The starting design was an 87-residue helical minibinder that lay against a largely helical surface of a bacterial DUF1284 domain-containing protein. All structures and outcomes described here are unverified predictions from a structural model, not measurements.

Target sequence: MSYINLRPHHFLCIPGYKGYGYSKKFEVNMEKVIKSLTQGVNVKITLGNDDICEHCLSPNSSLCSQAYTEKLDSTVMGILGLKEGEVVDFQEKIDVLKKIMTPLAHQKICKQCVWMKKGLCADTFKK

Starting binder sequence: MSEFERKVREILEDEGKTLEEVEIDLARLLLAVAVFEDNPEERRRKAERTMEVARRAERRHLEKGYDPKKVRITFRRYLDWAEQVMQ

Predicted structure:
Amino acid sequence: MSYINLRPHHFLCIPGYKGYGYSKKFEVNMEKVIKSLTQGVNVKITLGNDDICEHCLSPNSSLCSQAYTEKLDSTVMGILGLKEGEVVDFQEKIDVLKKIMTPLAHQKICKQCVWMKKGLCADTFKK
Amino acid sequence: MSEFERKVREILEDEGKTLEEVEIDLARLLLAVAVFEDNPEERRRKAERTMEVARRAERRHLEKGYDPKKVRITFRRYLDWAEQVMQ
């Protein structure tokens, strides 16, 4: 049985994905991952590079620093009660996240993310 | 009274809340502490207070006859998250 490997903070990003990303290769890969998740493929919680990171390039940006993304991962692990290596249902965790997350909290958590600064994630957790 | 303490009172004093309602309220309380309390000393204090609230809510729901295994697993999650926030 196969899994999508997903680092925790990508639970914040996928629900609001609108088809824009770092490159065409990134966008194609993201759409493939989303298709698998929609078909019910489970997620294995991964720290470090995951199936989305394969084409996520910001080689000289401090916004892609390991320290920053690890902090985002730690935050989401607390919010969702995730542990590395745990196999979870993606939509179940998203449903929980939609119940508790607010736009202001999401903006604060992701304030240094280039996509949040561009306003592309602003409506992800709106009611 | 601060907004944090007002929400604490709502959780502790409304004995009619279901397990799911308390879980959501507790999660939102702790989210607000973790994300918006920038003062480390206050964040630790509020996280500790939230742990106390969670323990009291856990006891109340066990007394209401909810499934003990489900109750303990549910509140263990929030105790663990609060400890992380205190770090």

The binder's second helix supplied most of the interface. Its Ala27, Leu31, Val35 and Phe36 covered a mostly nonpolar patch formed by target Ile79, Ile100, Met101, Leu104, Ala105, Lys108 and Ile109, and its Arg28 reached target Lys99 and Ile100. On either side, binder Glu20 and Asp38 formed salt bridges with target Lys99 and Lys108, respectively. From the fourth helix, Arg77, Trp81 and Gln84 met the target between Ser74 and Leu80. Each candidate was built from, and compared with, the best design so far, termed the reference.

The predicted affinity conferred by F36R trailed that of the starting design by a wide margin. Binder Phe36, in the second helix, had rested against target Leu104, Ala105 and Lys108, whereas the arginine candidate could not be placed reliably on the target. The substitution probably removed a useful nonpolar surface while bringing a positive charge close to that lysine.

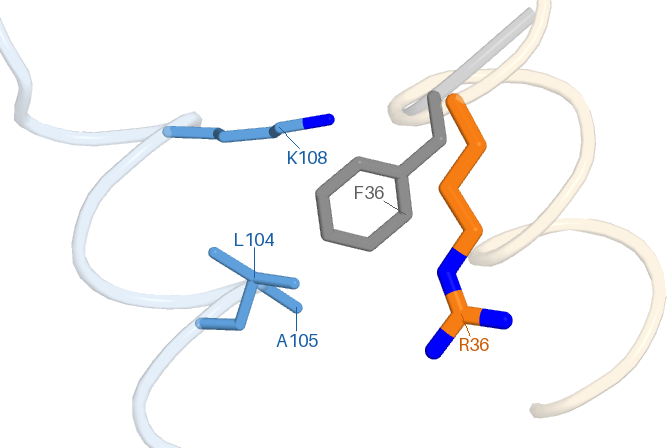
F36R beside target Leu104, Ala105 and Lys108, with the old side chain in gray, the new one in orange and target residues in blue. These views use one predicted model apiece and draw its polar contacts as dashes; the text follows the consensus of the predictions, so the two can differ.

With L31I+Q84M, binding was expected to decrease sharply relative to the reference. Binder Leu31 had contacted target Ile79, Met101 and Ala105, and binder Gln84 had hydrogen-bonded to target Ser74 and its backbone. No dependable binding mode remained. Isoleucine branches closer to the backbone than leucine, and methionine lacks glutamine's amide, so either substitution could have been responsible.

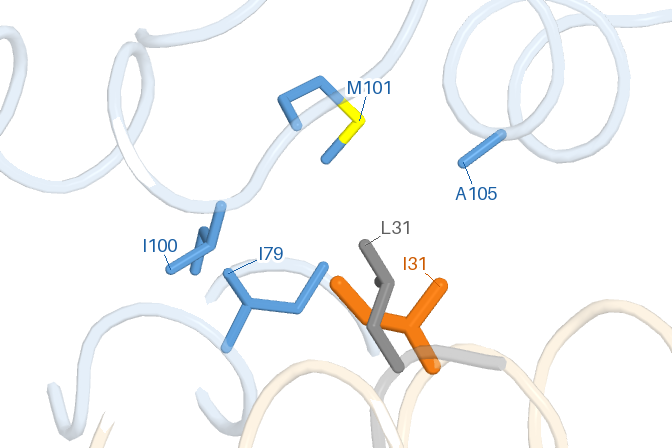
L31I with target Ile79, Ile100, Met101 and Ala105.

The R28D substitution seemed to hurt predicted binding. Binder Arg28 had hydrogen-bonded to the backbone of target Lys99 and leaned on Ile100, but the short, acidic aspartate made no lasting contact, probably for lack of reach. Binder Leu31 also lost target Ile79 and Met101. Binder Glu23 gained a salt bridge with target Lys99, while binder Arg77 met target Val96 but came close to the like charge of Lys99.

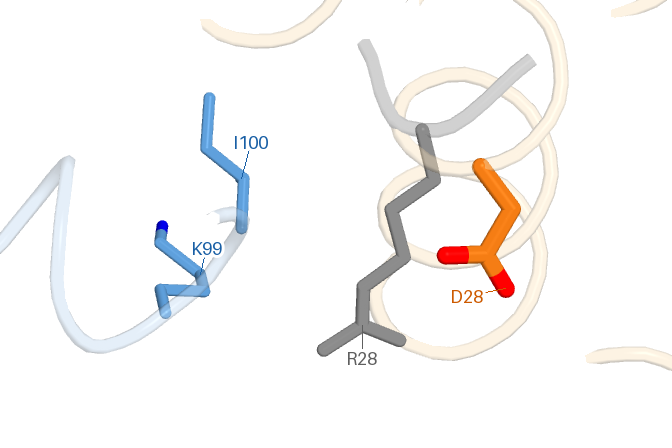
R28D with target Lys99 and Ile100.

Computational scoring placed R28Y+R77I far below the reference. Both binder arginines had donated hydrogen bonds to the target backbone, Arg28 at Lys99 and Arg77 at Ile79, and Arg77 had also touched target Leu80. Exchanging these long, flexible side chains for a rigid ring and a branched hydrocarbon left the binder's position uncertain. The two effects could not be separated.

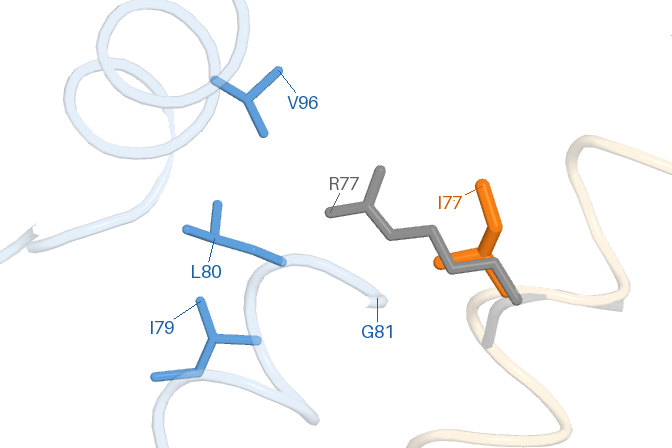
R77I laid onto the earlier design's pose, with target Ile79, Leu80, Gly81 and Val96.

The modelled affinity conferred by W81F exceeded that of the reference. In the fourth helix, the smaller ring covered the same target residues as tryptophan, Gly78 and Ile79. Elsewhere, binder Ile24 gained contact with target Lys99, and binder Gln84 lost one hydrogen bond to target Ser74. The binder may have settled a little differently, but these contacts did not clearly explain the gain. This candidate became the reference.

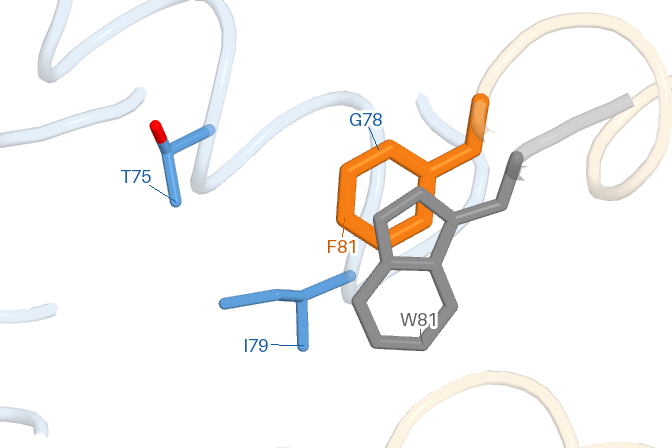
W81F with target Thr75, Gly78 and Ile79.

For R28K, binding was expected to stay about level with the reference, which was retained. Lysine kept the contact with target Ile100 but gave up the hydrogen bond to the backbone of target Lys99. That bond therefore appeared dispensable when a long, flexible side chain still lay against Ile100.

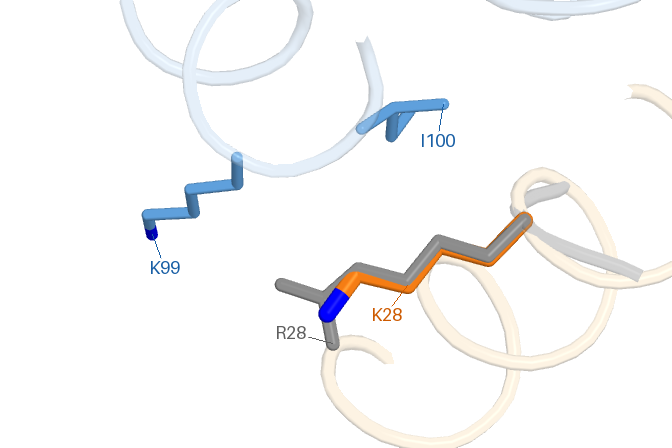
R28K with target Lys99 and Ile100.

The L31N substitution seemed to do severe harm to predicted binding. In the reference, binder Leu31 sat among target Ile79, Ile100, Met101 and Ala105; with asparagine, the model found no convincing complex. A shorter, polar side chain would fill this hydrophobic site poorly and bury an amide with few hydrogen-bonding partners.

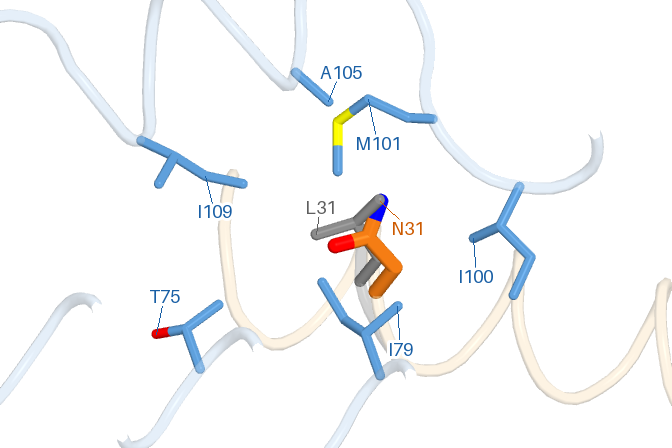
L31N with surrounding target residues, including Ile79, Ile100, Met101 and Ala105.

Scoring of E23R against the target placed its predicted binding above that of the reference. Glu23, in the binder's second helix, had made no persistent target contact, whereas arginine hydrogen-bonded to the backbone of target Ile79. Its length and its ability to donate a hydrogen bond to a carbonyl, which glutamate ordinarily cannot do, probably accounted for the gain. The salt bridge between binder Glu20 and target Lys99 was lost, yet the candidate became the new reference.

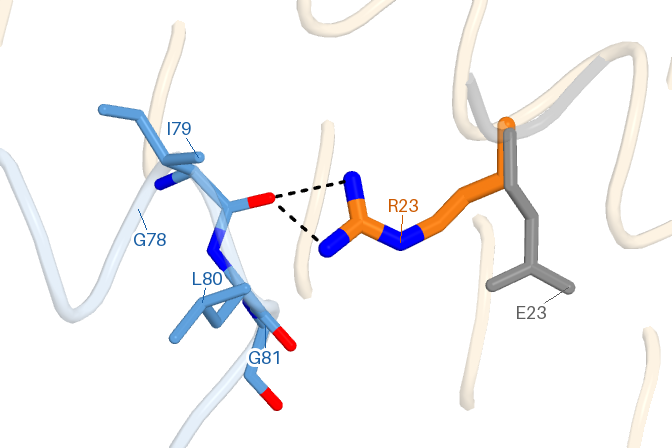
E23R with target Gly78, Ile79, Leu80 and Gly81.

The computed affinity conferred by R77A fell far short of that of the reference. By this stage, binder Arg77 lay against target Gly81, hydrogen-bonded to its backbone and formed a salt bridge with target Glu86. Alanine only grazed Gly81. Losing both polar interactions, along with the reach to make them, was the likely cause.

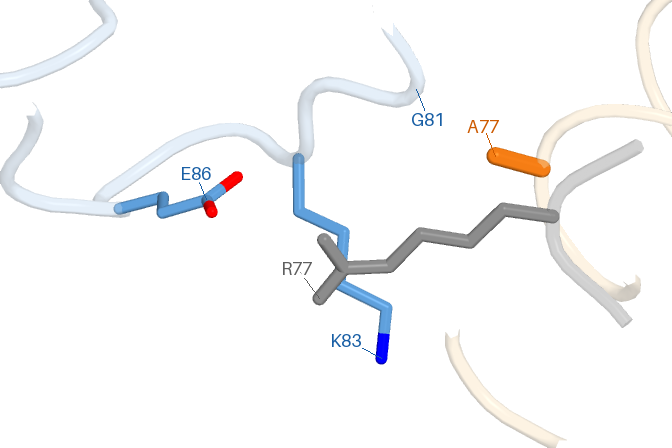
R77A with target Gly81, Lys83 and Glu86.

Once R23V+R77K was introduced, binding was expected to drop steeply, and the modelled placement became unreliable. Valine could not reproduce the hydrogen bond from binder Arg23 to the backbone of target Ile79. Lysine kept the charge of binder Arg77, but not the broad guanidinium group that had engaged target Gly81 and Glu86. The pair did not show whether lysine alone would have sufficed.

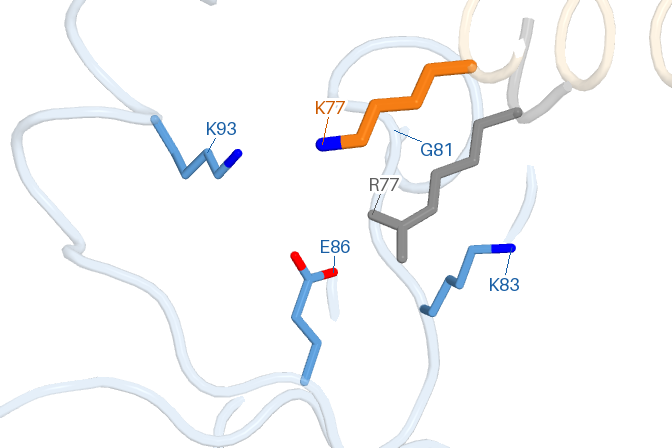
R77K with target Gly81, Lys83, Glu86 and Lys93.

The I24M+F36M combination appeared to weaken predicted binding greatly. Binder Ile24 had touched target Lys99, and binder Phe36 had covered target Leu104, Ala105 and Lys108. Although both positions remained hydrophobic, no well-defined complex emerged. Flexible methionine may have been a poor stand-in for the shape of either residue, but neither substitution was examined alone.

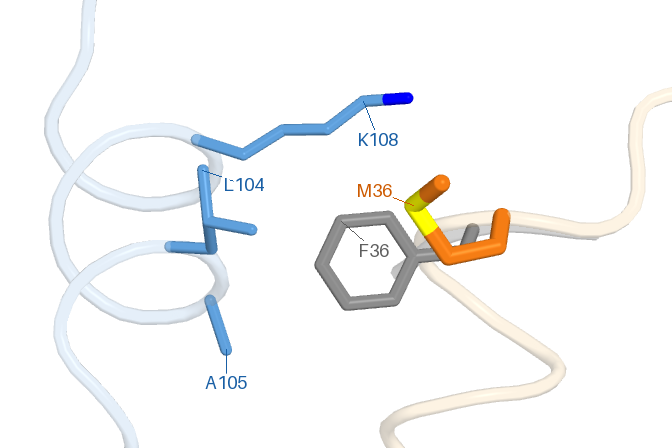
F36M laid onto the earlier design's pose, with target Leu104, Ala105 and Lys108.

In the computed ranking, M1P+A34E stood above the reference. Binder position 1, at the amino terminus, had no stable target contact before or after. In the second helix, Ala34 had likewise had none, but Glu34 formed a salt bridge with target Lys71 and both hydrogen-bonded to and rested on target Thr75. Binder Arg23 also gained a hydrogen bond to the backbone of target Gly78, and binder Ile24 reached target Val96. The contacts pointed toward the glutamate, although its effect was not isolated. Both substitutions were carried forward.

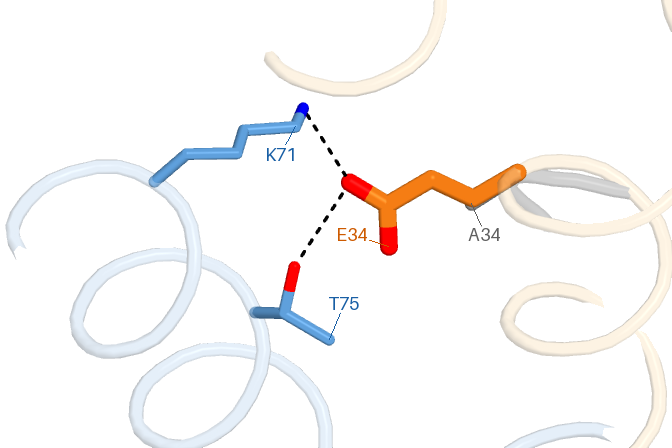
A34E with target Lys71 and Thr75.

The predicted affinity conferred by R28Q roughly equalled that of the reference, and arginine was kept. Glutamine preserved the hydrogen bond to the backbone of target Lys99 and the contact with Ile100, while removing a positive charge that had lain near target Lys127. Charge at this binder position thus seemed neither required nor particularly costly.

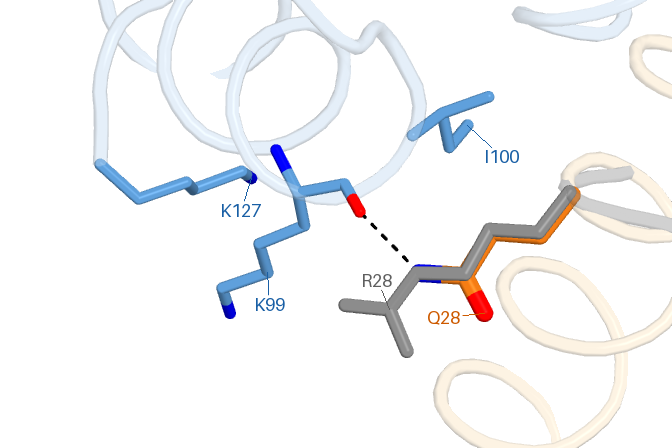
R28Q with target Lys99, Ile100 and Lys127.

With R28K+F81W, binding was expected to remain much as in the reference, so neither substitution was adopted. Binder Lys28 again contacted only target Ile100, and the restored tryptophan still covered target Gly78 and Ile79. Binder Ile24 lost target Val96, and binder Ala27 lost target Ile79, at no evident cost. The earlier advantage of phenylalanine may therefore have depended on the surrounding sequence.

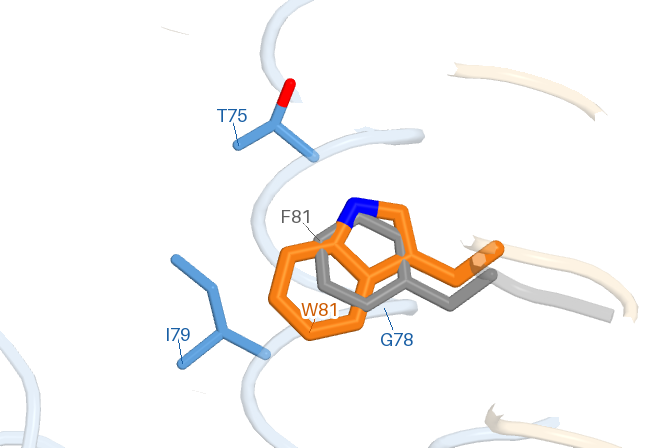
F81W with target Thr75, Gly78 and Ile79.

The R28F substitution seemed highly damaging to predicted binding. Binder Arg28 had run alongside target Lys99 and Ile100, but with phenylalanine the binder had no credible docked position. Because lysine had been tolerated without the backbone hydrogen bond, and glutamine without the charge, the bulk and rigidity of the ring were the more probable cause. This reading also fitted the earlier tyrosine-containing pair.

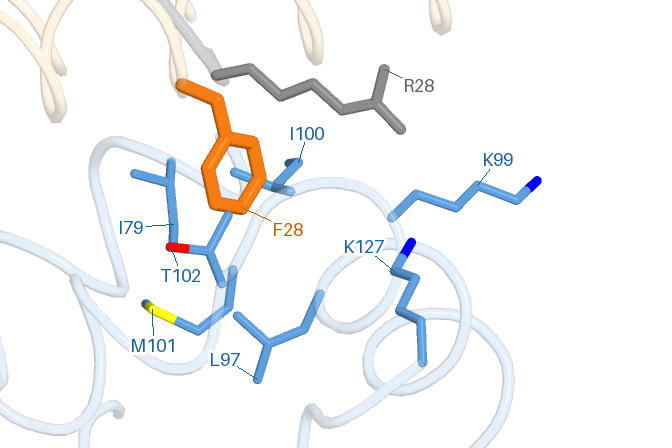
R28F laid onto the earlier design's pose, with target residues including Lys99, Ile100, Met101 and Lys127.

Scoring of L31E+V35A put its modelled binding far beneath that of the reference. Binder Leu31 had contacted target Ile79, Met101 and Ala105. One helical turn away, binder Val35 had contacted target Ala105, Lys108 and Ile109, with a hydrogen bond from its backbone to Lys108. The candidate gave no trustworthy arrangement, plausibly because it both charged and thinned the hydrophobic center of the interface, though each substitution's share was unknown.

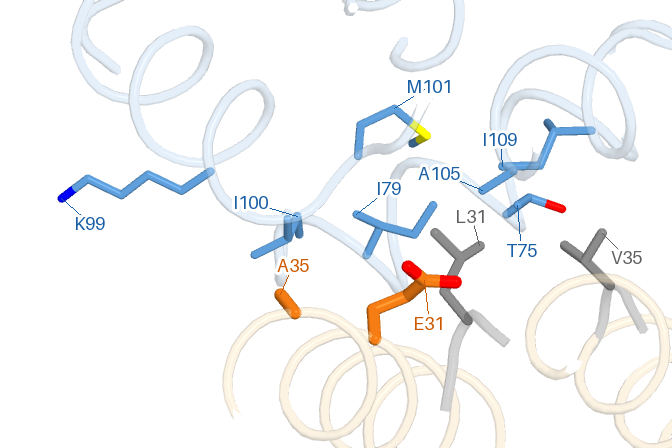
L31E+V35A with target residues including Ile79, Met101, Ala105 and Ile109.

The affinity computed for A27Y lagged far behind that of the reference. Tyrosine touched the same target residues as alanine, Ile79 and Ile100, and binder Leu31 gained contact with Ile100. However, binder Arg23 lost its hydrogen bonds to the backbone of target Gly78 and Ile79, binder Ile24 lost target Val96, and binder Arg77 approached the like charge of target Lys83. The large ring probably acted as a wedge where alanine had allowed close approach.

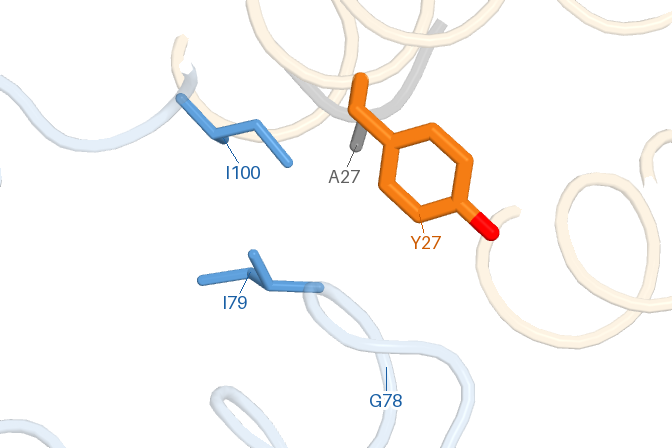
A27Y with target Gly78, Ile79 and Ile100.

Given I24V+F81Y, binding was expected to stay essentially level, and the reference was unchanged. The shorter valine kept target Lys99 but no longer reached Val96, while binder Arg28 gained packing against Lys99. Tyrosine covered target Gly78 and Ile79 as phenylalanine had, suggesting that this surface accepted several aromatic rings.

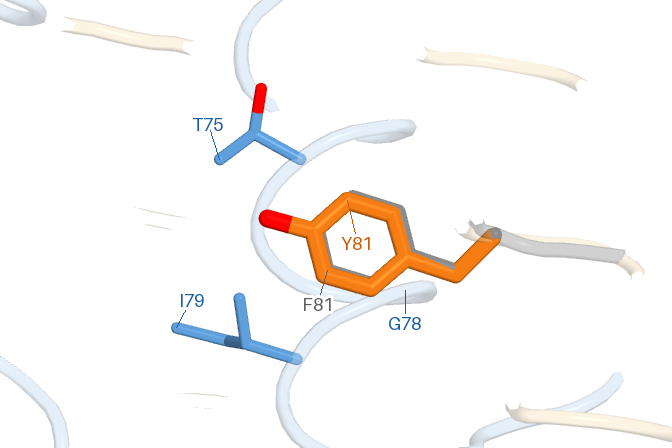
F81Y with target Thr75, Gly78 and Ile79.

The L31E+D80A pair seemed to hurt predicted binding severely, and no reliable complex was obtained. Binder Asp80, in the fourth helix, had made no consistent target contact, whereas binder Leu31 had nestled against target Ile79, Met101 and Ala105. A carboxylate in that nonpolar site was the likelier cause, in line with the other Leu31 substitutions, although an effect of D80A on the binder itself could not be excluded.

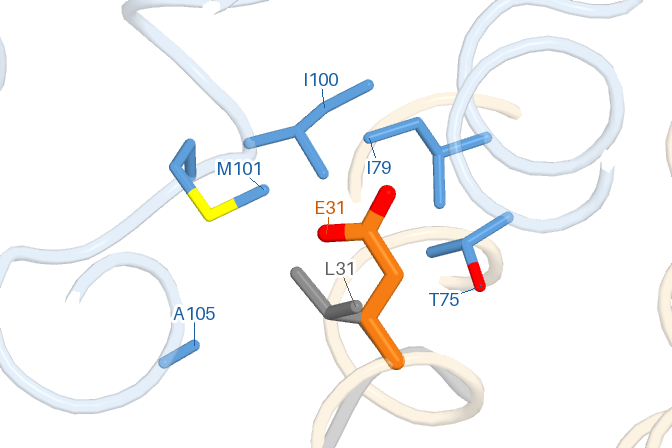
L31E laid onto the earlier design's pose, with target Thr75, Ile79, Ile100, Met101 and Ala105.

The best design overall was M1P+E23R+A34E+W81F. Its predicted binding was far better than that of the starting design, and its interface was modelled with confidence.

Final binder sequence: PSEFERKVREILEDEGKTLEEVRIDLARLLLAVEVFEDNPEERRRKAERTMEVARRAERRHLEKGYDPKKVRITFRRYLDFAEQVMQ

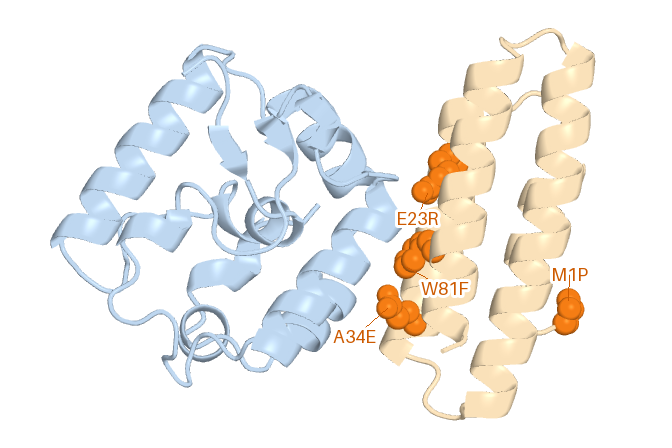
The final complex, with the target in pale blue, the binder in pale orange and the side chains that differ from the start as orange spheres.

Taken together, the predictions favored a closely fitted hydrophobic center on the binder's second helix: a small residue at position 27 against target Ile79 and Ile100, leucine at 31 against Ile79, Met101 and Ala105, and phenylalanine at 36 against Leu104, Ala105 and Lys108. Val35 completed this surface but was never varied alone. Binder position 81 accepted aromatic rings over target Gly78 and Ile79, with phenylalanine preferred in the only isolated comparison. Binder position 28 suited a long, flexible, polar side chain beside target Ile100, whether arginine, lysine or glutamine.

Around this center, the predictions favored binder arginines at 23, for the backbone of target Gly78 and Ile79, and at 77, for target Gly81 and Glu86. Binder Glu34, facing target Lys71 and Thr75, was supported as part of a pair, while the contacts of binder Asp38 with target Lys108 and binder Gln84 with target Ser74 persisted without being tested individually. The predictions argued against a bulky ring at binder position 27, an aromatic residue or aspartate at 28, polar or charged residues at 31, a positive charge at 36 and truncation of Arg77.